The starting design is a nanobody (VHH) directed at a bacterial CXXX repeat peptide modification system protein, possibly a single domain of it.

Target: MHSEKVGMVTQEEKNRVMSLHERILGLEELLVSYGRQANIQEEKDELYERLVTDIGATKLKLQNWWDDMYCKYHWKSLEGCNWHIDFQTNEIFLDKNTP

Starting nanobody: QVQLQESGGGLVQAGGSLRLSCTTSGLPVILYDNSWFRQAPGEEREFVGAIEGVVGGTDYADSVKGRFTISRDNAKNTFYLQMNSLKTEDTAVYYCAANRDRLRPPRDYYEYWGQGTQVTVSS

A model of the two together, with the target as the first chain:
Amino acid sequence: MHSEKVGMVTQEEKNRVMSLHERILGLEELLVSYGRQANIQEEKDELYERLVTDIGATKLKLQNWWDDMYCKYHWKSLEGCNWHIDFQTNEIFLDKNTP
Amino acid sequence: QVQLQESGGGLVQAGGSLRLSCTTSGLPVILYDNSWFRQAPGEEREFVGAIEGVVGGTDYADSVKGRFTISRDNAKNTFYLQMNSLKTEDTAVYYCAANRDRLRPPRDYYEYWGQGTQVTVSS
């Protein structure tokens, strides 16, 4: 399906979302590794629960970043489509939600 | 690459229950946002419910809320749709879906899809 460039963000804006992305990936990797060692069934473990909370908070910050960028730039939006970002080019693309 | 396989579909009488399973290959199921969709003949695909990766928050379509429950078994790399109090209008092909793409806004975008399993509810 078609992918349409609809805008760009600044380097600073991209660095922010890339940092959030890297943080959530790192936290998720740590959660999986810790869960295997401490048995994932021990959900009462304070450290495990703190990791879950940090992942949730980071996901909210990621959502807020997209909301802030939309409020700033007002990129083209179409029903049934979604944006994505290219970290190498700082470009924002619009393509169809599949399938 | 990630593959999803539904199972557990079949014929059930109205008022009955059925549990669908979706087994994933690859990374642990807890890392994905997981969802169920359904499609009846001649209709558009309809959201049924979802469970958020890691945190485990759930969301359901109004038409199934209180009757359907999504859960996970991390050891089996499987997530489930428990369907209770089934109605004839629940008849559809049910699809499981999964997403780990964090570089998109929080919208209904699912990168991976199963092939579907038929659920038929007879009166």

Residues are numbered sequentially along each chain, without an antibody numbering scheme. All structures, and all verdicts on whether a mutation helps or harms binding, come from computation rather than measurement.

The nanobody's CDR1 and CDR2 lie against the target's helices. In CDR1, P28 and L31 touch target V32, while in CDR2, V54 meets a nonpolar patch and E52 pairs with target K59. CDR3 stretches from the helices to the strands, with R102 forming a salt bridge to target E28 and R104 another to target D95. Each candidate is built from and compared with the reference, the best design so far, which is initially the starting nanobody.

## Candidate 1: V54Y

V54Y comes out far behind in the prediction. The CDR2 valine rests against target L31, V52 and I55, and a tyrosine ring may be too bulky for this patch. The variant cannot be placed reliably on the target, so that explanation remains an inference.

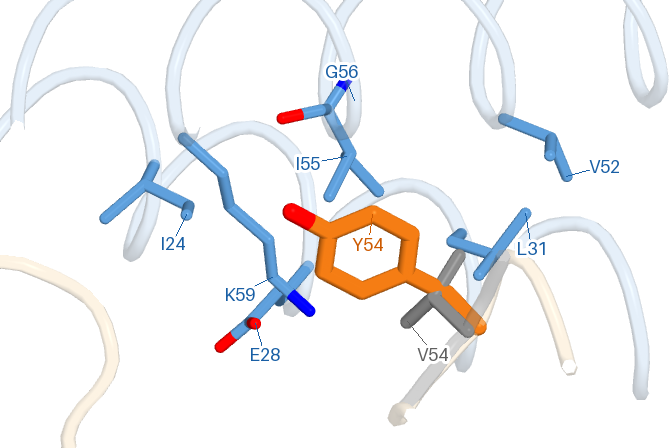
V54Y, overlaid on the reference pose near target L31, V52 and I55, with the old side chain gray, the new one orange and target residues blue. Each close-up shows one of several predicted models, with close polar atoms joined by dashes; the text counts only contacts that most of the models share.

## Candidate 2: E52S/V55T/R104K

The calculation strongly disfavors E52S/V55T/R104K. Serine cannot reproduce the salt bridge from E52 to target K59, and lysine keeps the charge of R104 but lacks its flat guanidinium group. Threonine adds polarity at a marginal contact. The binding geometry is uncertain, and no single mutation can be blamed.

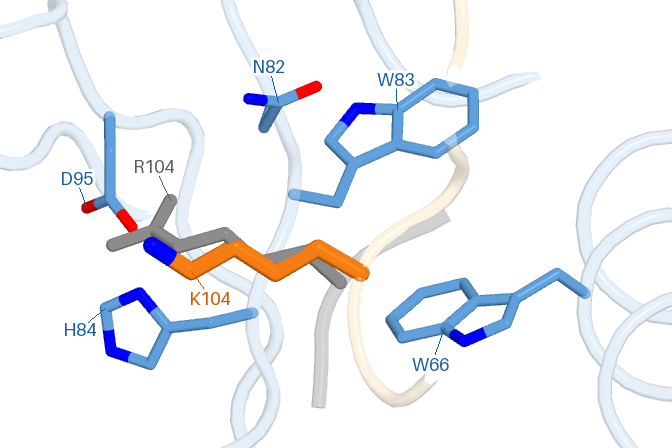
R104K beside target W83, H84 and D95.

## Candidate 3: V55H

V55H is far inferior by the score and yields no dependable model of the complex. This CDR2 valine only grazes target V52 and G56. A larger, polar ring may fit poorly there, though so light a contact hardly explains so large a loss.

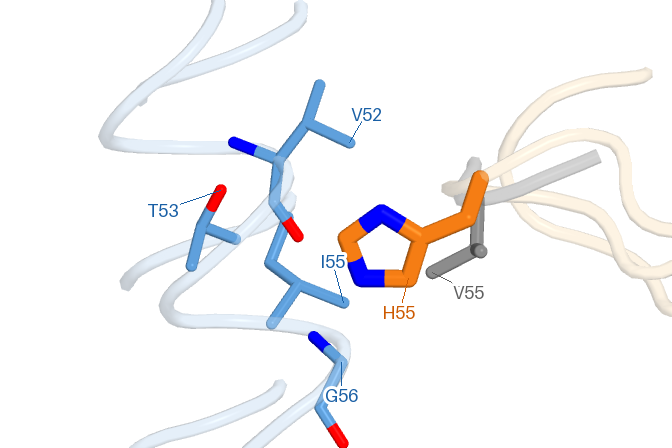
V55H, overlaid on the reference pose near target V52 and G56.

## Candidate 4: V55T

V55T alone also comes out behind, by less than histidine, and its placement is unresolved. Threonine has nearly the shape of valine, with a hydroxyl replacing a methyl. The two results suggest that position 55 prefers a small nonpolar side chain.

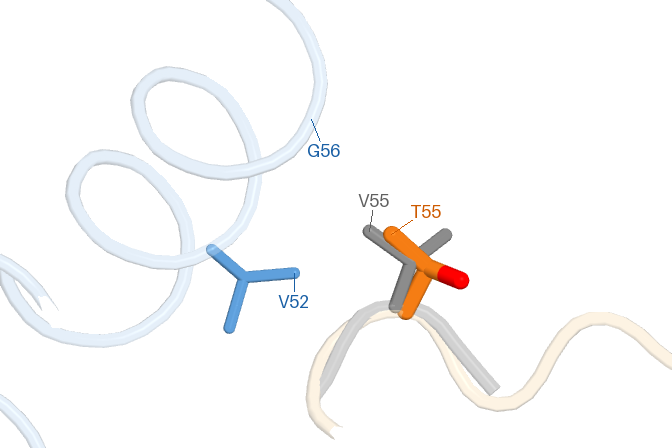
V55T, overlaid on the reference pose beside target V52 and G56.

## Candidate 5: R104Y

R104Y is disfavored by the calculation. The CDR3 arginine lies along target W83 and H84 and pairs with D95. Tyrosine offers a flat surface but no positive charge, so losing the salt bridge is a plausible cause, although the new contacts are uncertain.

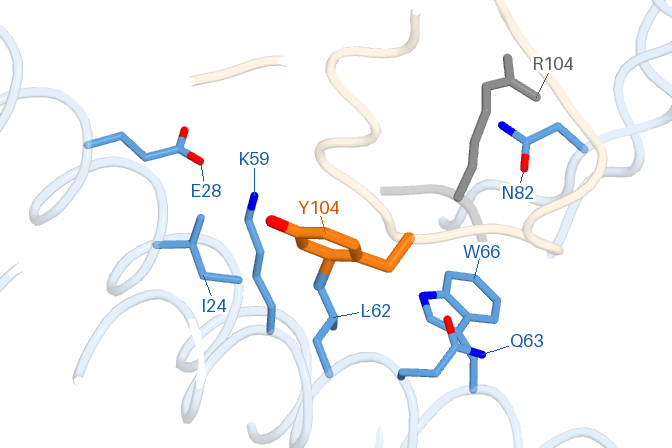
R104Y with target K59, L62, Q63, W66 and N82.

## Candidate 6: V54T

With V54T, the prediction falls far behind the reference and settles on no clear arrangement. Size is nearly unchanged, which points to polarity: a hydroxyl facing target L31, V52 and I55 would give up water without finding a side-chain hydrogen-bond partner.

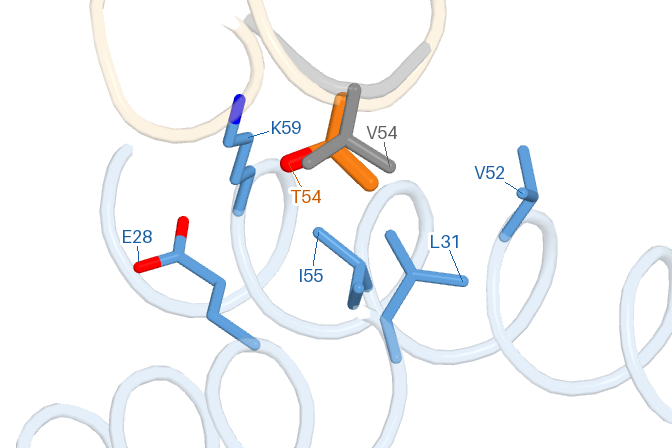
V54T, overlaid on the reference pose near target L31, V52 and I55.

## Candidate 7: R104V

By the score, R104V is markedly inferior, and its position on the target is doubtful. Valine lacks both the charge to pair with target D95 and the length to lie along W83 and H84. Tyrosine retains more surface, which may account for its smaller loss.

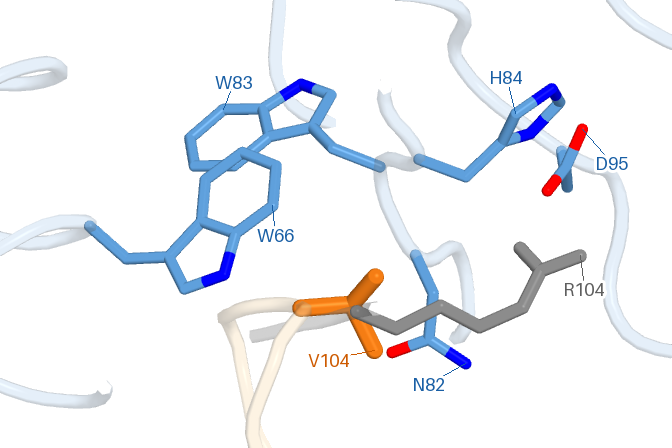
R104V near target W83, H84 and D95.

## Candidate 8: L103F/R107Y/Y110L

L103F/R107Y/Y110L comes out behind in the prediction. In the reference CDR3, L103 touches target H21 and F87, R107 touches N82, and Y110 makes no lasting contact. The new aromatic rings might crowd the interface, but the model is too uncertain to show this or separate the mutations.

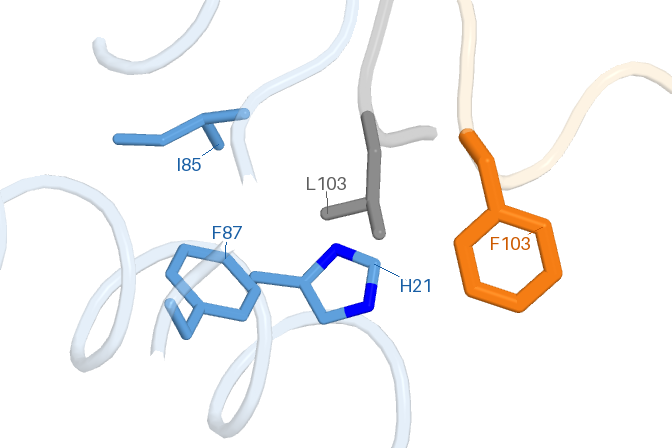
L103F beside target H21, I85 and F87.

## Candidate 9: V54L

The calculation disfavors V54L, though less than tyrosine or threonine at this position. No trustworthy pose emerges, but leucine is nonpolar like valine while being longer and differently branched. The patch formed by target L31, V52 and I55 appears to select for shape as well as hydrophobicity.

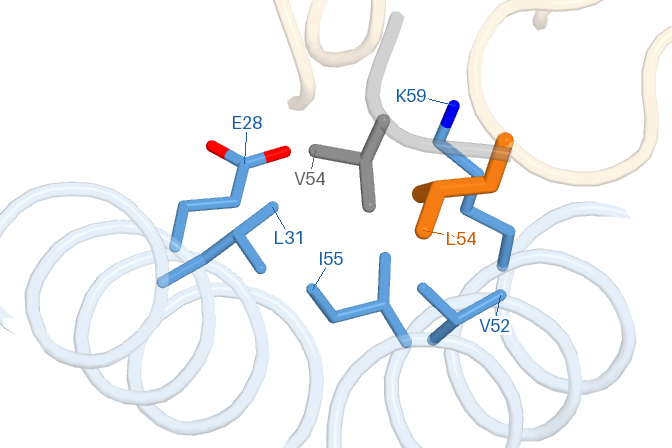
V54L among target L31, V52 and I55.

## Candidate 10: R107M

R107M is inferior by the score. Methionine keeps a long, flexible chain but removes the charged head of a residue that leans against target N82. That polar neighbor may prefer arginine, though the variant's contacts cannot be established.

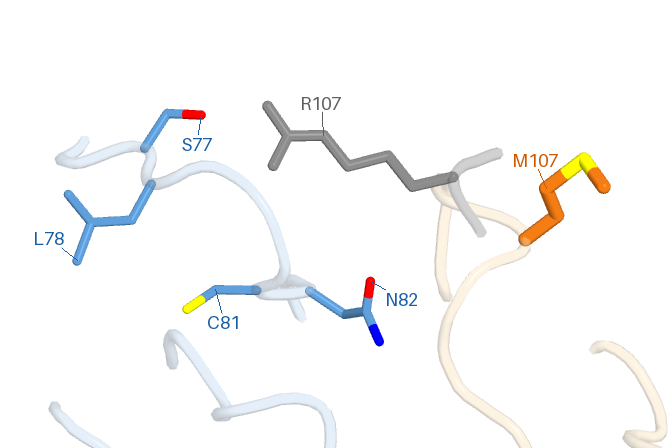
R107M near target C81 and N82.

## Candidate 11: G53A

G53A comes out ahead in the prediction and becomes the reference. The backbone hydrogen bond from this CDR2 position to target K59 persists, while the salt bridge from binder D33 to K59 and the contact of framework W113 with target P99 disappear. These changes do not explain the gain. Alanine allows fewer backbone conformations than glycine, so it may steady the loop.

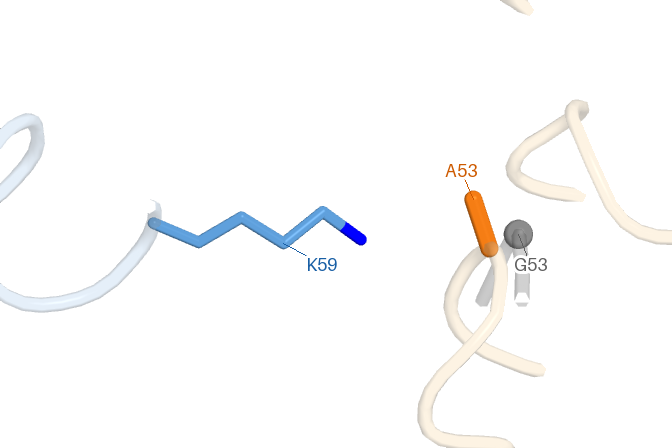
G53A beside target K59.

## Candidate 12: A53L/R104P/E111Y

A53L/R104P/E111Y is heavily disfavored by the calculation, with no reliable binding geometry. Proline removes the charge that pairs with target D95 and constrains the CDR3 backbone. Leucine adds bulk near target K59, whereas E111 has no stable contact to lose. The individual effects cannot be separated.

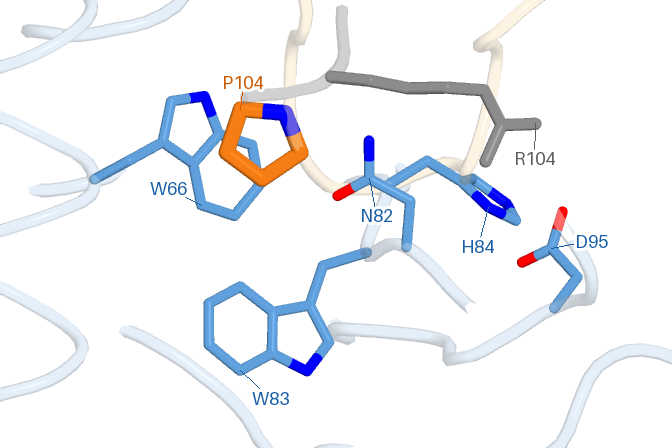
R104P, overlaid on the reference pose near target W83, H84 and D95.

## Candidate 13: L31F/R104K/E111T

The score rates L31F/R104K/E111T as far inferior. Phenylalanine enlarges a CDR1 side chain that sits against target E28 and V32, and lysine again replaces the arginine paired with D95. The complex is poorly defined. Since lysine appears only alongside other mutations, its own cost is unknown.

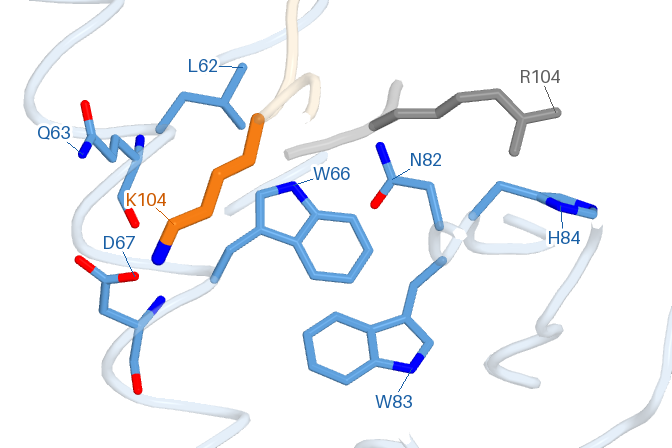
R104K, overlaid on the reference pose near target W66, N82, W83 and H84.

## Candidate 14: P105A

P105A is favored by the calculation and is carried forward with G53A. The CDR3 proline touches target W66, N82 and W83, with a backbone hydrogen bond to N82. Alanine keeps the W66 contact and instead forms a backbone-to-backbone hydrogen bond with W83.

Unlike proline, alanine has an amide hydrogen to donate, which probably helps the loop pair with the target strand. The gain comes even though binder P106 loses touch with target Q63 and binder R107 now lies near the like-charged K59.

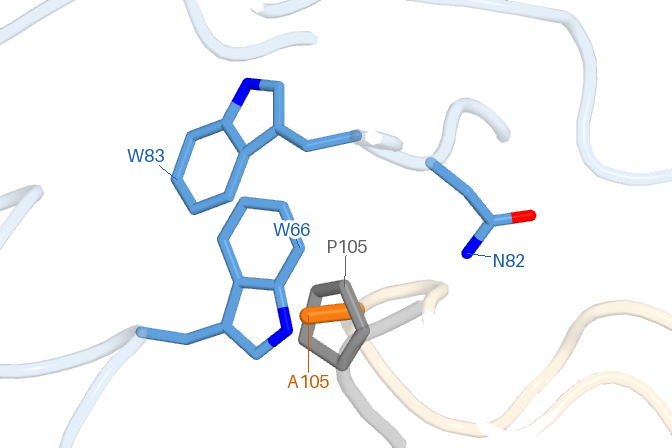
P105A beside target W66, N82 and W83.

## Candidate 15: R102H/L103N/D108G

R102H/L103N/D108G is superior by the score, and all three CDR3 mutations enter the reference. R102 pairs with target E28 but also sits near the positive K59. Histidine keeps the contact with target I24 and hydrogen-bonds to E28 without that repulsion. Asparagine at 103 retains the F87 contact, exchanges H21 for H84 and adds a hydrogen bond to the backbone of target I85.

Glycine at 108 gives up a hydrogen bond to target N82 and merely brushes N97, while binder R107 no longer crowds K59. Reduced repulsion and added bonding to the strand could both contribute, but the gain belongs to the combination.

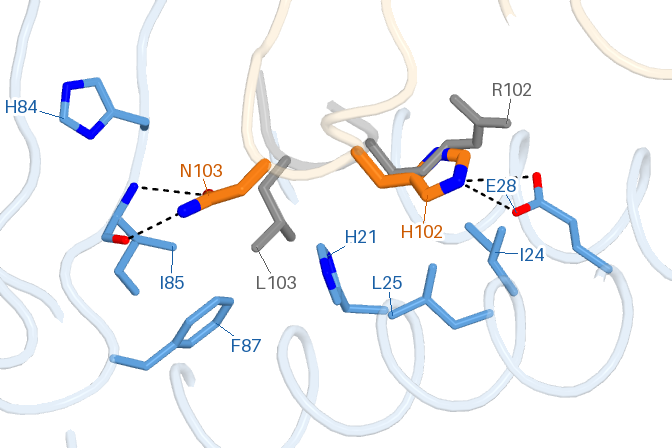
R102H and L103N among target I24, E28, H84, I85 and F87.

## Candidate 16: N103I

N103I comes out well behind in the prediction. Isoleucine restores the contact with target H21, keeps F87 and makes a backbone hydrogen bond to W66, but loses the H84 contact and the bond to I85. Neighboring binder H102 also gains contact with H21 and loses its bond to E28. The asparagine therefore seems to hold this part of CDR3 in place in a way that nonpolar contact does not replace.

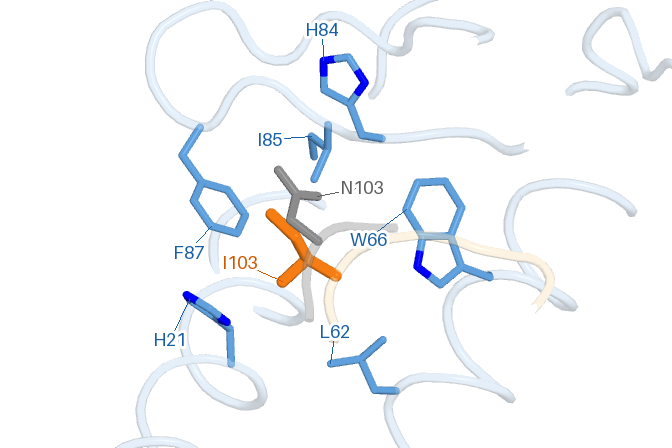
N103I near target H21, W66, I85 and F87.

## Candidate 17: E52Y/V54A/N103H

The calculation disfavors E52Y/V54A/N103H by a wide margin. Tyrosine loses the salt bridge to target K59 and finds no lasting partner, and alanine reaches only I55 of the nonpolar patch. Binder A53 loses its hydrogen bond to K59, and binder R104 loses one to N82.

Histidine at 103 bonds to target H21 and, through its backbone, to I85, while binder H102 gains a bond to K59. These additions apparently do not offset the weakened CDR2 contacts, although no mutation is isolated.

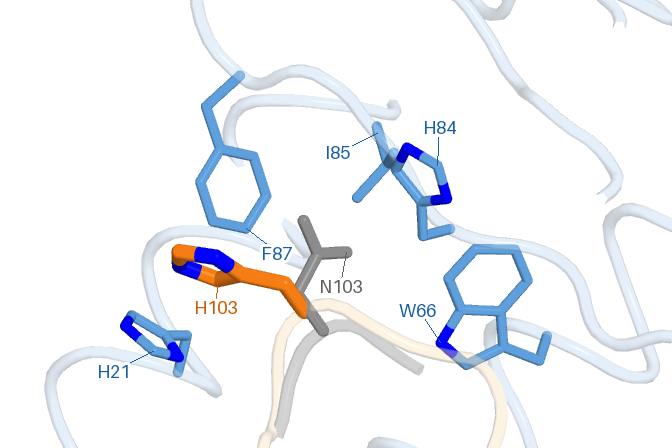
N103H near target H21, I85 and F87.

## The resulting design

The best design is candidate 15, which carries G53A/R102H/L103N/P105A/D108G. It comes out far ahead of the start in the prediction, and its interface is modelled with confidence.

Final nanobody: QVQLQESGGGLVQAGGSLRLSCTTSGLPVILYDNSWFRQAPGEEREFVGAIEAVVGGTDYADSVKGRFTISRDNAKNTFYLQMNSLKTEDTAVYYCAANRDHNRAPRGYYEYWGQGTQVTVSS

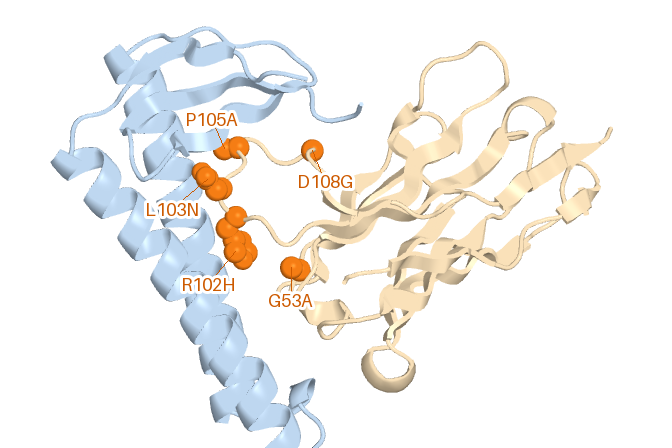
The final complex, with the target pale blue, the binder pale orange and side chains that differ from the start as orange spheres.

## What the target wants

On the helices, the predictions favor compact nonpolar side chains. Valine at binder position 54 suits target L31, V52 and I55, valine is preferred at 55, and binder P28 and L31 cover target V32. Target K59 is met by an acid at 52 and the backbone of an alanine at 53, while target E28 pairs with binder R100 and H102.

Along the strands, the predictions favor backbone hydrogen bonding: asparagine at 103 bonds to target I85, and alanine at 105 bonds to W83 while touching W66. Arginine is preferred at 104, where it reaches target N82, H84 and D95, and it fares better than methionine at 107.

The calculations argue against larger or polar side chains at 54, polar ones at 55, uncharged ones at 104, proline at 105 and isoleucine in place of N103. More tentatively, they favor keeping positive charge away from target K59.